# Reading a nanobody interface on CPL3

A histidine stands in a surface loop of our target, with a methionine beside it. The target is RNA polymerase II C-terminal domain phosphatase-like 3 (CPL3) from Arabidopsis thaliana, and the binder is a 120-residue nanobody.

Target sequence: FASQKLSLVLDIDHTLLNSAKFNEVESRHEEILRKKEEQDREKPYRHLFRFLHMGMWTKLRPGIWNFLEKASKLYELHLYTMGNKLYATEMAKLLDPKGVLFNGRVISKGDDGDPLDGDERVPKSKDLEGVMGMESSVVIIDDSVRVWPQHKMNLIAVERYLYFPCSRRQFGLLGPSLLEL

Starting nanobody: EVQLVESGGGLVQPGGSLTLSCAASGFTFSEQWLAWYRQAPGKKRELVAGIMSTGSTWYDDSVKGRFTISRDNAKNSVYLQMNSLRAEDTAVYYCARTETSYWEGYQLVWGQGTLVTVSS

This is the structural model for those sequences.
């Protein structure tokens, strides 16, 4: 007996959502965000969250809830982040509040590294180790091509989702962010 | 230069307690997420407990209810109180800073580790 579904590996940041720490948000933008979050809270599917325990704002990409619902019917969904397990756990709860989409298929690379090895701080690439199923049956959605050196045939690259001004600056982009429009 | 120095490890009997300490320097401690990791012989390093800059905590299921992470920003220190210790808690414990960019280009910074041995 087997799931015959293909595996869909989803990057989190700038693919499904955009996050910003409280100290990266200017006071004038924080006021706007609080009003938007209050209005968003009245909607059946929220897209803007203020996480006091994490000290951050998170904005979900438009259409994300419909996408996840449809994709879960066709694919076994995996989340795959370069972030640490703390962040990955919180984002999985956010994206899957009922626990029915990912079922523990959450991969985080931010805890990797051997402190005794001397090779300390070079960011690791992503690979399909830990993703169940045949490699030829895996689809990857990610905004970053560079992090997938070995699986480019499986990758569907998407445009970065940059909602916050600080995120645009991080990528060296000029002009207003989506929050500012 | 960023430094993290762990202390407080040792030999303890099953059911016993230890408090690990980690002294930090070279960065703005109050703005960082801090964590304790452990690595048992022949096993991959695993995240044990984390504490966010806001003071919020996270625990691996294997240690919930037995371990408590805390921080003292005035002393630039993070602590791990370990109670009801078991043989499977035997490991080298590492203090880590996880603040940089936890969603891209992530850089984890480690201490040198302190050994905890739980045996009769």
């Amino acid at each position: 007996f087997a799931s015959q579904k293909l595996s869909l590996v989803l990057d989190i940041d700038h693919t499904l959502l955009n996050s910003a720490k409280f100290n990266e948000v200017e006071s004038r933008h924080e006021e706007i965000l609080r009003k938007k979050e209050e209005q968003d809270r009245e909607k059946p599917y929220r897209h803007l969250f203020r996480f006091l325990h994490m000290g951050m704002w998170t904005k979900l990409r438009p259409g994300i809830w419909n996408f996840l619902e449809k994709a879960s019917k066709l694919y076994e969904l995996h989340l795959y982040t370069m972030g640490n397990k703390l962040y990955a756990t919180e984002m999985a709860k956010l994206l899957d509040p009922k626990g029915v989409l990912f079922n523990g298929r959450v991969i985080s690379k931010g805890d990797d590294g051997d402190p005794l090895d001397g090779d300390e701080r070079v960011p690791k690439s992503k690979d399909l180790e830990g993703v169940m199923g045949m490699e030829s049956s895996v689809v990857i959605i990610d905004d970053s091509v560079r992090v997938w050196p070995q699986h480019k045939m499986n990758l569907i690259a998407v445009e970065r989702y940059l909602y916050f001004p600080c995120s645009r600056r991080q990528f060296g982009l000029l002009g207003p962010s989506l929050l500012e429009l | 230069e960023v430094q993290l120095v762990e202390s407080g490890g040792g030999l303890v009997q099953p059911g016993g307690s230890l408090t690990l300490s980690c002294a930090a320097s070279g960065f703005t401690f109050s703005e960082q997420w801090l964590a304790w990791y452990r690595q048992a012989p022949g096993k991959k390093r695993e995240l044990v407990a984390g504490i966010m800059s806001t003071g919020s905590t996270w625990y691996d299921d294997s240690v919930k209810g037995r371990f408590t992470i805390s921080r003292d920003n005035a002393k630039n220190s993070v602590y791990l109180q370990m109670n009801s210790l078991r043989a499977e808690d035997t490991a080298v414990y590492y203090c880590a800073r996880t603040e940089t960019s936890y969603w891209e280009g992530y850089q984890l910074v480690w201490g040198q580790g302190t050994l905890v041995t739980v045996s009769s």

Numbering runs sequentially along each chain, with no antibody scheme. Every structure and every shift in binding here is computed, not measured.

At the start, the binder's CDR2 loop meets that pair, His53 and Met54, while CDR3 reaches target Lys21, Tyr87 and Gln170. The framework lies against target Lys85, Leu86, Asp111 and Pro115. Each trial alters the running best, initially this design.

## Trial 1

Should we worry about giving the binder isoleucine in place of Gln32, aspartate in place of Thr100 and serine in place of Tyr106? Yes, binding is predicted to worsen, so we keep the starting design.

Gln32 has no steady partner, Thr100 grazes target Lys21, and Tyr106 brushes target Met82, Asn84, Gly110 and Pro123. The variant cannot be placed reliably on the target, so contacts do not explain the loss.

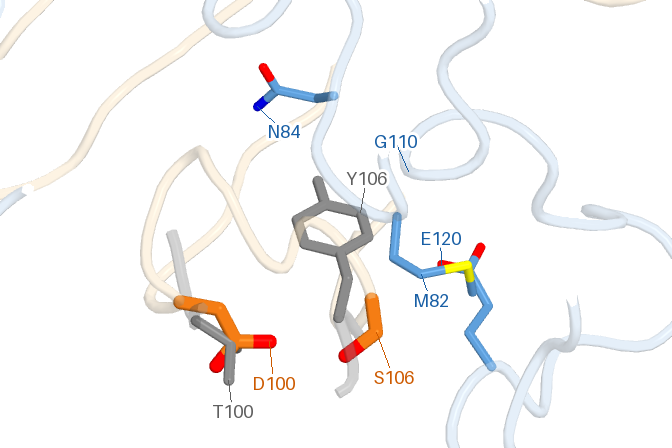
Serine in place of Tyr106 and aspartate in place of Thr100, with old side chains gray, new ones orange, and target Met82, Asn84 and Gly110 blue. In every panel, a dashed line is a polar contact in that particular model; the text goes by what most predictions agree on, which may be fewer bonds.

## Trial 2

Would tyrosine in place of Glu31, tryptophan in place of Met52 and histidine in place of Trp103 be preferred over the running best? No, predicted binding is about the same, and none is kept.

Position 31 loses a faint touch on target Asn23. Trp52 retains target His53 and Met54 and adds Leu86 and Glu90. His103 trades packing against target Asp13, Ser19 and Tyr87 for hydrogen bonds to His14 and Gln170. These effects may cancel, or each may be small.

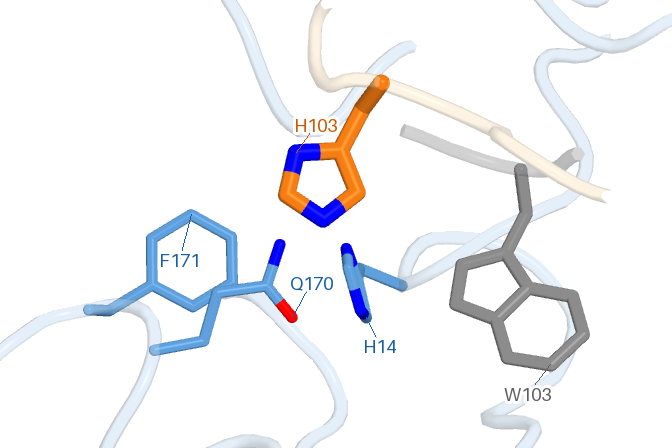
Histidine in place of Trp103 near target His14, Gln170 and Phe171, with the old binder laid onto the new pose.

## Trial 3

Which way does binding move with tyrosine in place of Gln32, tyrosine in place of Met52 and glycine in place of Trp103? Upward, by prediction, and this becomes the running best.

Position 32 still has no steady contact. Tyr52 keeps target His53 and Met54, extends to Leu86 and Glu90, and hydrogen bonds to that glutamate. A ring tipped with a hydroxyl plausibly suits this greasy patch with its acidic edge. Gly103 gives up the tryptophan's packing and only skims target His14 and Met82. Since the changes come together, none earns the credit alone.

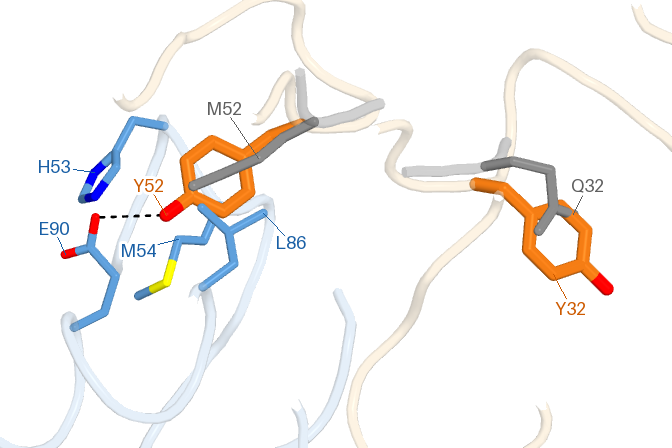
Tyrosine in place of both Met52 and Gln32, with target His53, Met54, Leu86 and Glu90.

## Trial 4

Would glutamine in place of Tyr32, tryptophan in place of Gly103 and tyrosine in place of Glu104 be a gain or a loss? A large predicted loss, and the running best stands.

The variant restores the starting residues at 32 and 103 and removes Glu104, which has a salt bridge to target Arg146 and a hydrogen bond to Ser144. Adjacent bulky rings might crowd CDR3, but there is no trustworthy model of the complex to check.

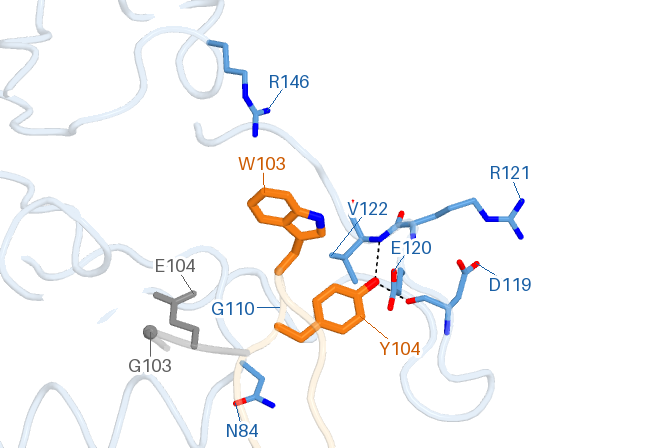
Tyrosine in place of Glu104 and tryptophan in place of Gly103, with target Asn84, Arg121 and Arg146 and the old binder overlaid on the new pose.

## Trial 5

What does asparagine in place of Thr54 do to the interaction? Nothing notable in the prediction, so threonine stays.

Thr54 rests against target His53 and hydrogen bonds to its backbone, whereas asparagine keeps only the packing. Hydrogen bonds appear elsewhere, including binder Glu31 to target Asn23 and binder Trp33 to the backbone of target Met54, without a net benefit.

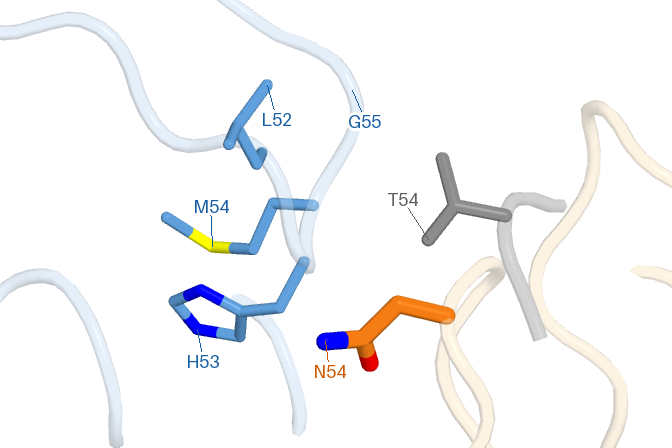
Asparagine in place of Thr54, beside target Leu52, His53, Met54 and Gly55.

## Trial 6

Should we worry about valine in place of Thr100? No, it seems to leave predicted binding alone, and the running best is unchanged.

Swapping a hydroxyl for a methyl preserves contact with target Tyr87 and adds Met56, as suits a more hydrophobic side chain. However, binder Trp33 loses target Tyr87 and binder Tyr52 loses target Leu86, so the packing may simply be redistributed.

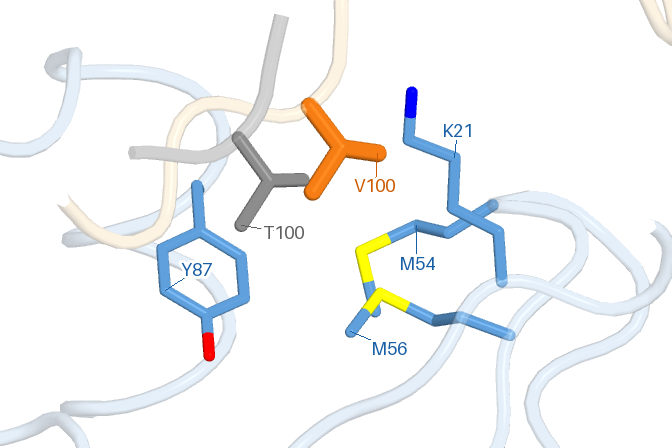
Valine in place of Thr100, with target Lys21, Met54, Met56 and Tyr87.

## Trial 7

In which direction does glycine in place of Thr54 send binding? Sharply upward in the prediction, giving a new running best.

Threonine's contacts with target His53 give way to a hydrogen bond directly between the two backbones. Binder Glu31 and Trp33 also gain bonds to target Asn23 and Met54, but they did so with asparagine, to no advantage. The likelier explanation is that glycine, small and conformationally free, lets CDR2 fit closely against the target loop.

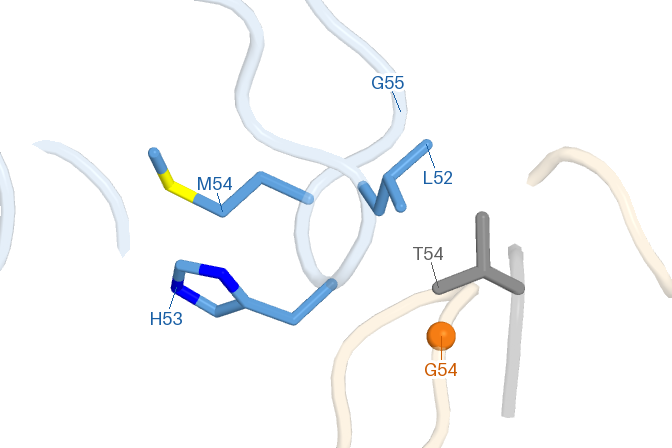
Glycine in place of Thr54, beside target Leu52, His53, Met54 and Gly55.

## Trial 8

Is serine in place of Leu108 a gain or a loss? Neither, as computed, and it is not carried forward.

Leucine only grazes target Gly110 and Asp111, and serine is just as loosely engaged with target Glu120 and Arg121. The leucine's hydrophobic bulk apparently contributes little.

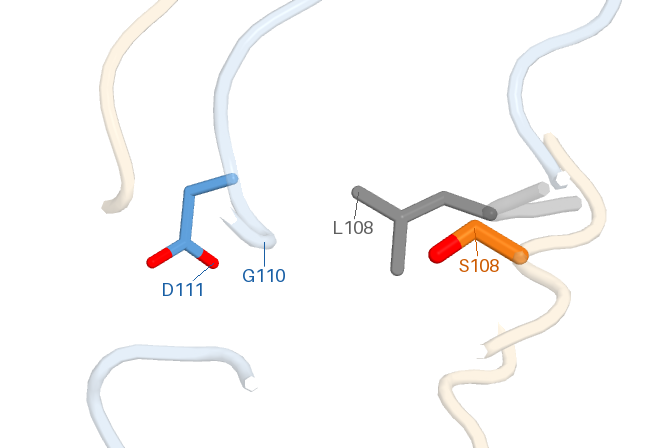
Serine in place of Leu108, near target Gly110 and Asp111.

## Trial 9

What happens to the interaction with tyrosine in place of Glu104? It is predicted to hold about level, and glutamate stays.

The salt bridge to target Arg146 goes, but tyrosine hydrogen bonds to target Ser144, lies against Val147 and Phe171, and bonds through its backbone to Gln170. That looks like an even trade. It also suggests that the loss in trial 4 involves the other changes or their combination, although the design has since changed at 54.

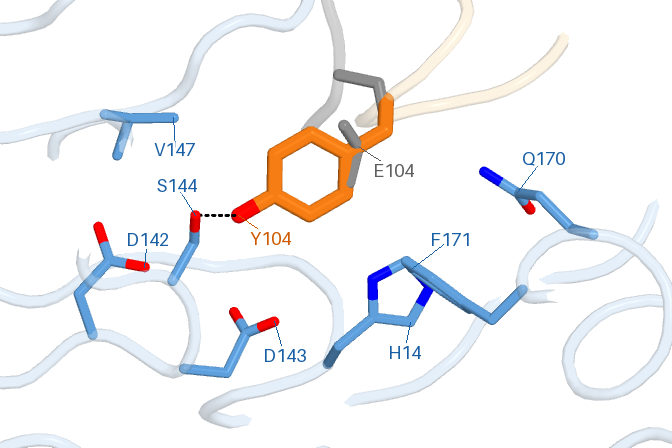
Tyrosine in place of Glu104, among target Ser144, Val147, Gln170 and Phe171.

## Trial 10

Is asparagine in place of Leu108 a cause for concern? No, modelled binding stays much the same, and we keep leucine.

Asparagine brushes target Gly110 and Asp119, where leucine brushes Gly110 and Asp111. As with serine, a neutral polar group at this margin seems to offer nothing extra.

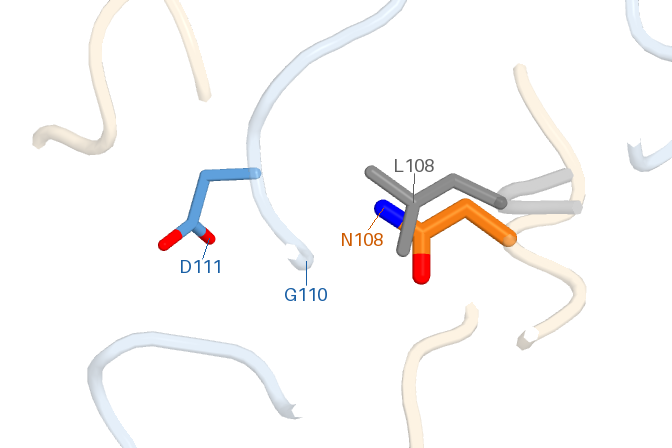
Asparagine in place of Leu108, near target Gly110 and Asp111.

## Trial 11

Would aspartate in place of Leu108 be preferred over the running best? Yes, it is predicted to bind better, and it is carried forward.

Aspartate leaves target Gly110 and Asp111 for a light touch on Arg121. Serine also approaches that arginine, and asparagine has nearly the same shape as aspartate, yet neither helps, so we may infer that the negative charge matters. The contact is slight, though, and new hydrogen bonds from binder Trp58 to target Thr89 and binder Ser101 to target Glu24 may contribute.

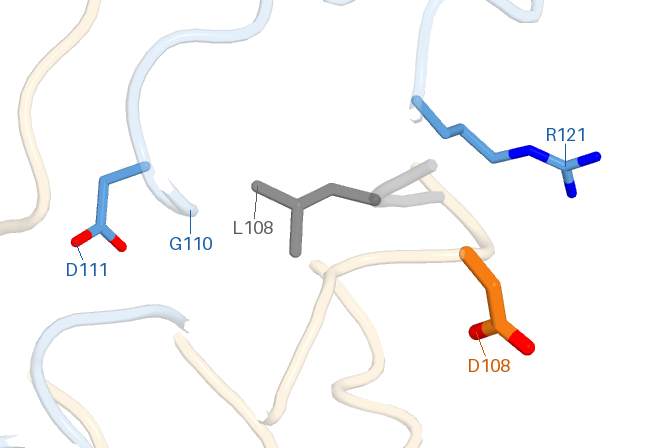
Aspartate in place of Leu108, near target Gly110, Asp111 and Arg121.

## Trial 12

Which way does binding go with tryptophan in place of Thr100, histidine in place of Glu104 and tyrosine in place of Gln107? Downward, by prediction, so all are dropped.

Trp100 keeps target Lys21 and Met56 and spreads onto Ser19, Ala20 and Tyr87. Glu104, now modelled near the like charge of target Asp13, becomes a histidine against target Met82. Tyr107 keeps glutamine's hydrogen bond to target Asn84 but loses the one to the Gly110 backbone. Binder Leu47 and Tyr94 also lose packing, so the added bulk may disturb the wider fit, though no single change can be blamed.

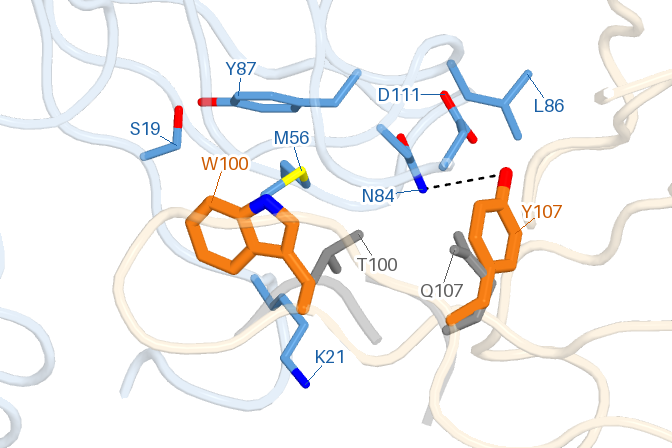
Tryptophan in place of Thr100 and tyrosine in place of Gln107, with target Ser19, Lys21, Met56, Asn84 and Tyr87.

## Trial 13

Do we gain or lose with threonine in place of Gly54, histidine in place of Ser101 and glutamate in place of Gly105? We lose heavily in predicted binding, and the running best remains.

Both glycines give up backbone-to-backbone hydrogen bonds, Gly54 with target His53 and Gly105 with target Asn84. His101 exchanges serine's bond to target Glu24 for contacts with Ser19, Lys21 and Tyr87, Glu105 forms a salt bridge with target Arg146, and the whole binder shifts. Trial 7 makes the restored threonine a suspect, but the others may share the cost.

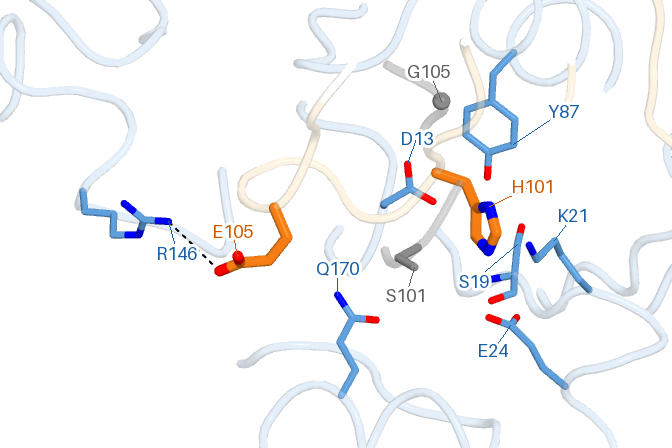
Histidine in place of Ser101 and glutamate in place of Gly105, with target Ser19, Lys21, Glu24 and Arg146 and the old binder overlaid on the new pose.

## Trial 14

What do leucine in place of Ser56, glutamine in place of Trp58 and glutamine in place of Tyr102 do to the interaction? Nothing notable is predicted, and none is adopted.

Leu56 meets target His53 as serine does. Gln58 loses packing on target Lys85 but preserves Leu86 and the hydrogen bond to Thr89. Gln102 stays against target Gln170 and adds bonds to Glu24 and Ser167. Polar contacts may be compensating for the lost rings.

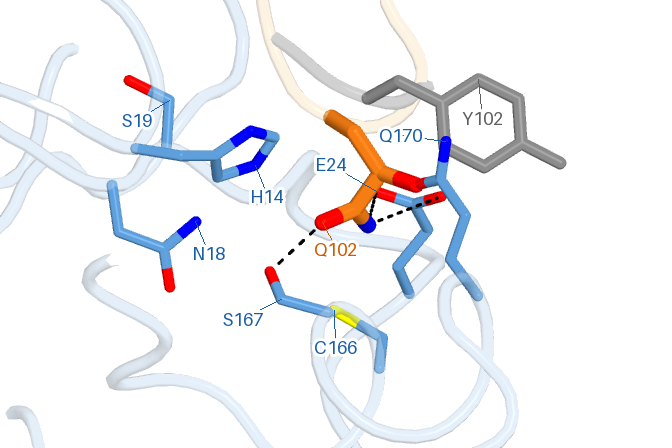
Glutamine in place of Tyr102, with target Glu24, Cys166, Ser167 and Gln170.

## What does this target want?

The best design overall comes from trial 11. It differs from the start by Tyr32, Tyr52, Gly54, Gly103 and Asp108, and is predicted to bind far better, with a confidently modelled interface.

Final nanobody: EVQLVESGGGLVQPGGSLTLSCAASGFTFSEYWLAWYRQAPGKKRELVAGIYSGGSTWYDDSVKGRFTISRDNAKNSVYLQMNSLRAEDTAVYYCARTETSYGEGYQDVWGQGTLVTVSS

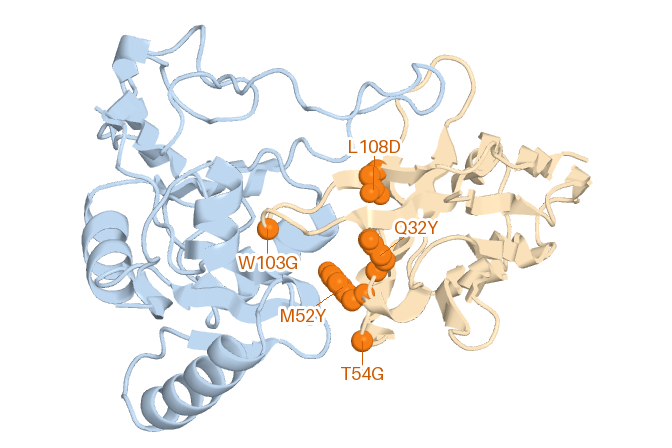
The final complex, with the target pale blue, the binder pale orange and side chains that differ from the start as orange spheres.

The predictions most clearly favor glycine at binder position 54, backbone to backbone with target His53, and aspartate at 108, near target Arg121. They favor binder Tyr32, Tyr52 and Gly103 as a set, with Tyr52 covering target Met54, Leu86 and Glu90.

The modelled interface also rests on residues these trials never vary. Binder Trp33 supplies a ring for target Met54, Met56, Leu86 and Tyr87, and binder Glu99 an acid for target Lys21. In the framework, Tyr37 hydrogen bonds to target Asp111, while Arg45, Tyr94 and Trp110 surround target Pro115.

Valine at binder position 100 and tyrosine at 104 each appear tolerable. The predictions disfavor threonine or asparagine at 54 relative to glycine, and every combination tried that enlarges several CDR3 side chains at once fares worse, even when it brings new contacts.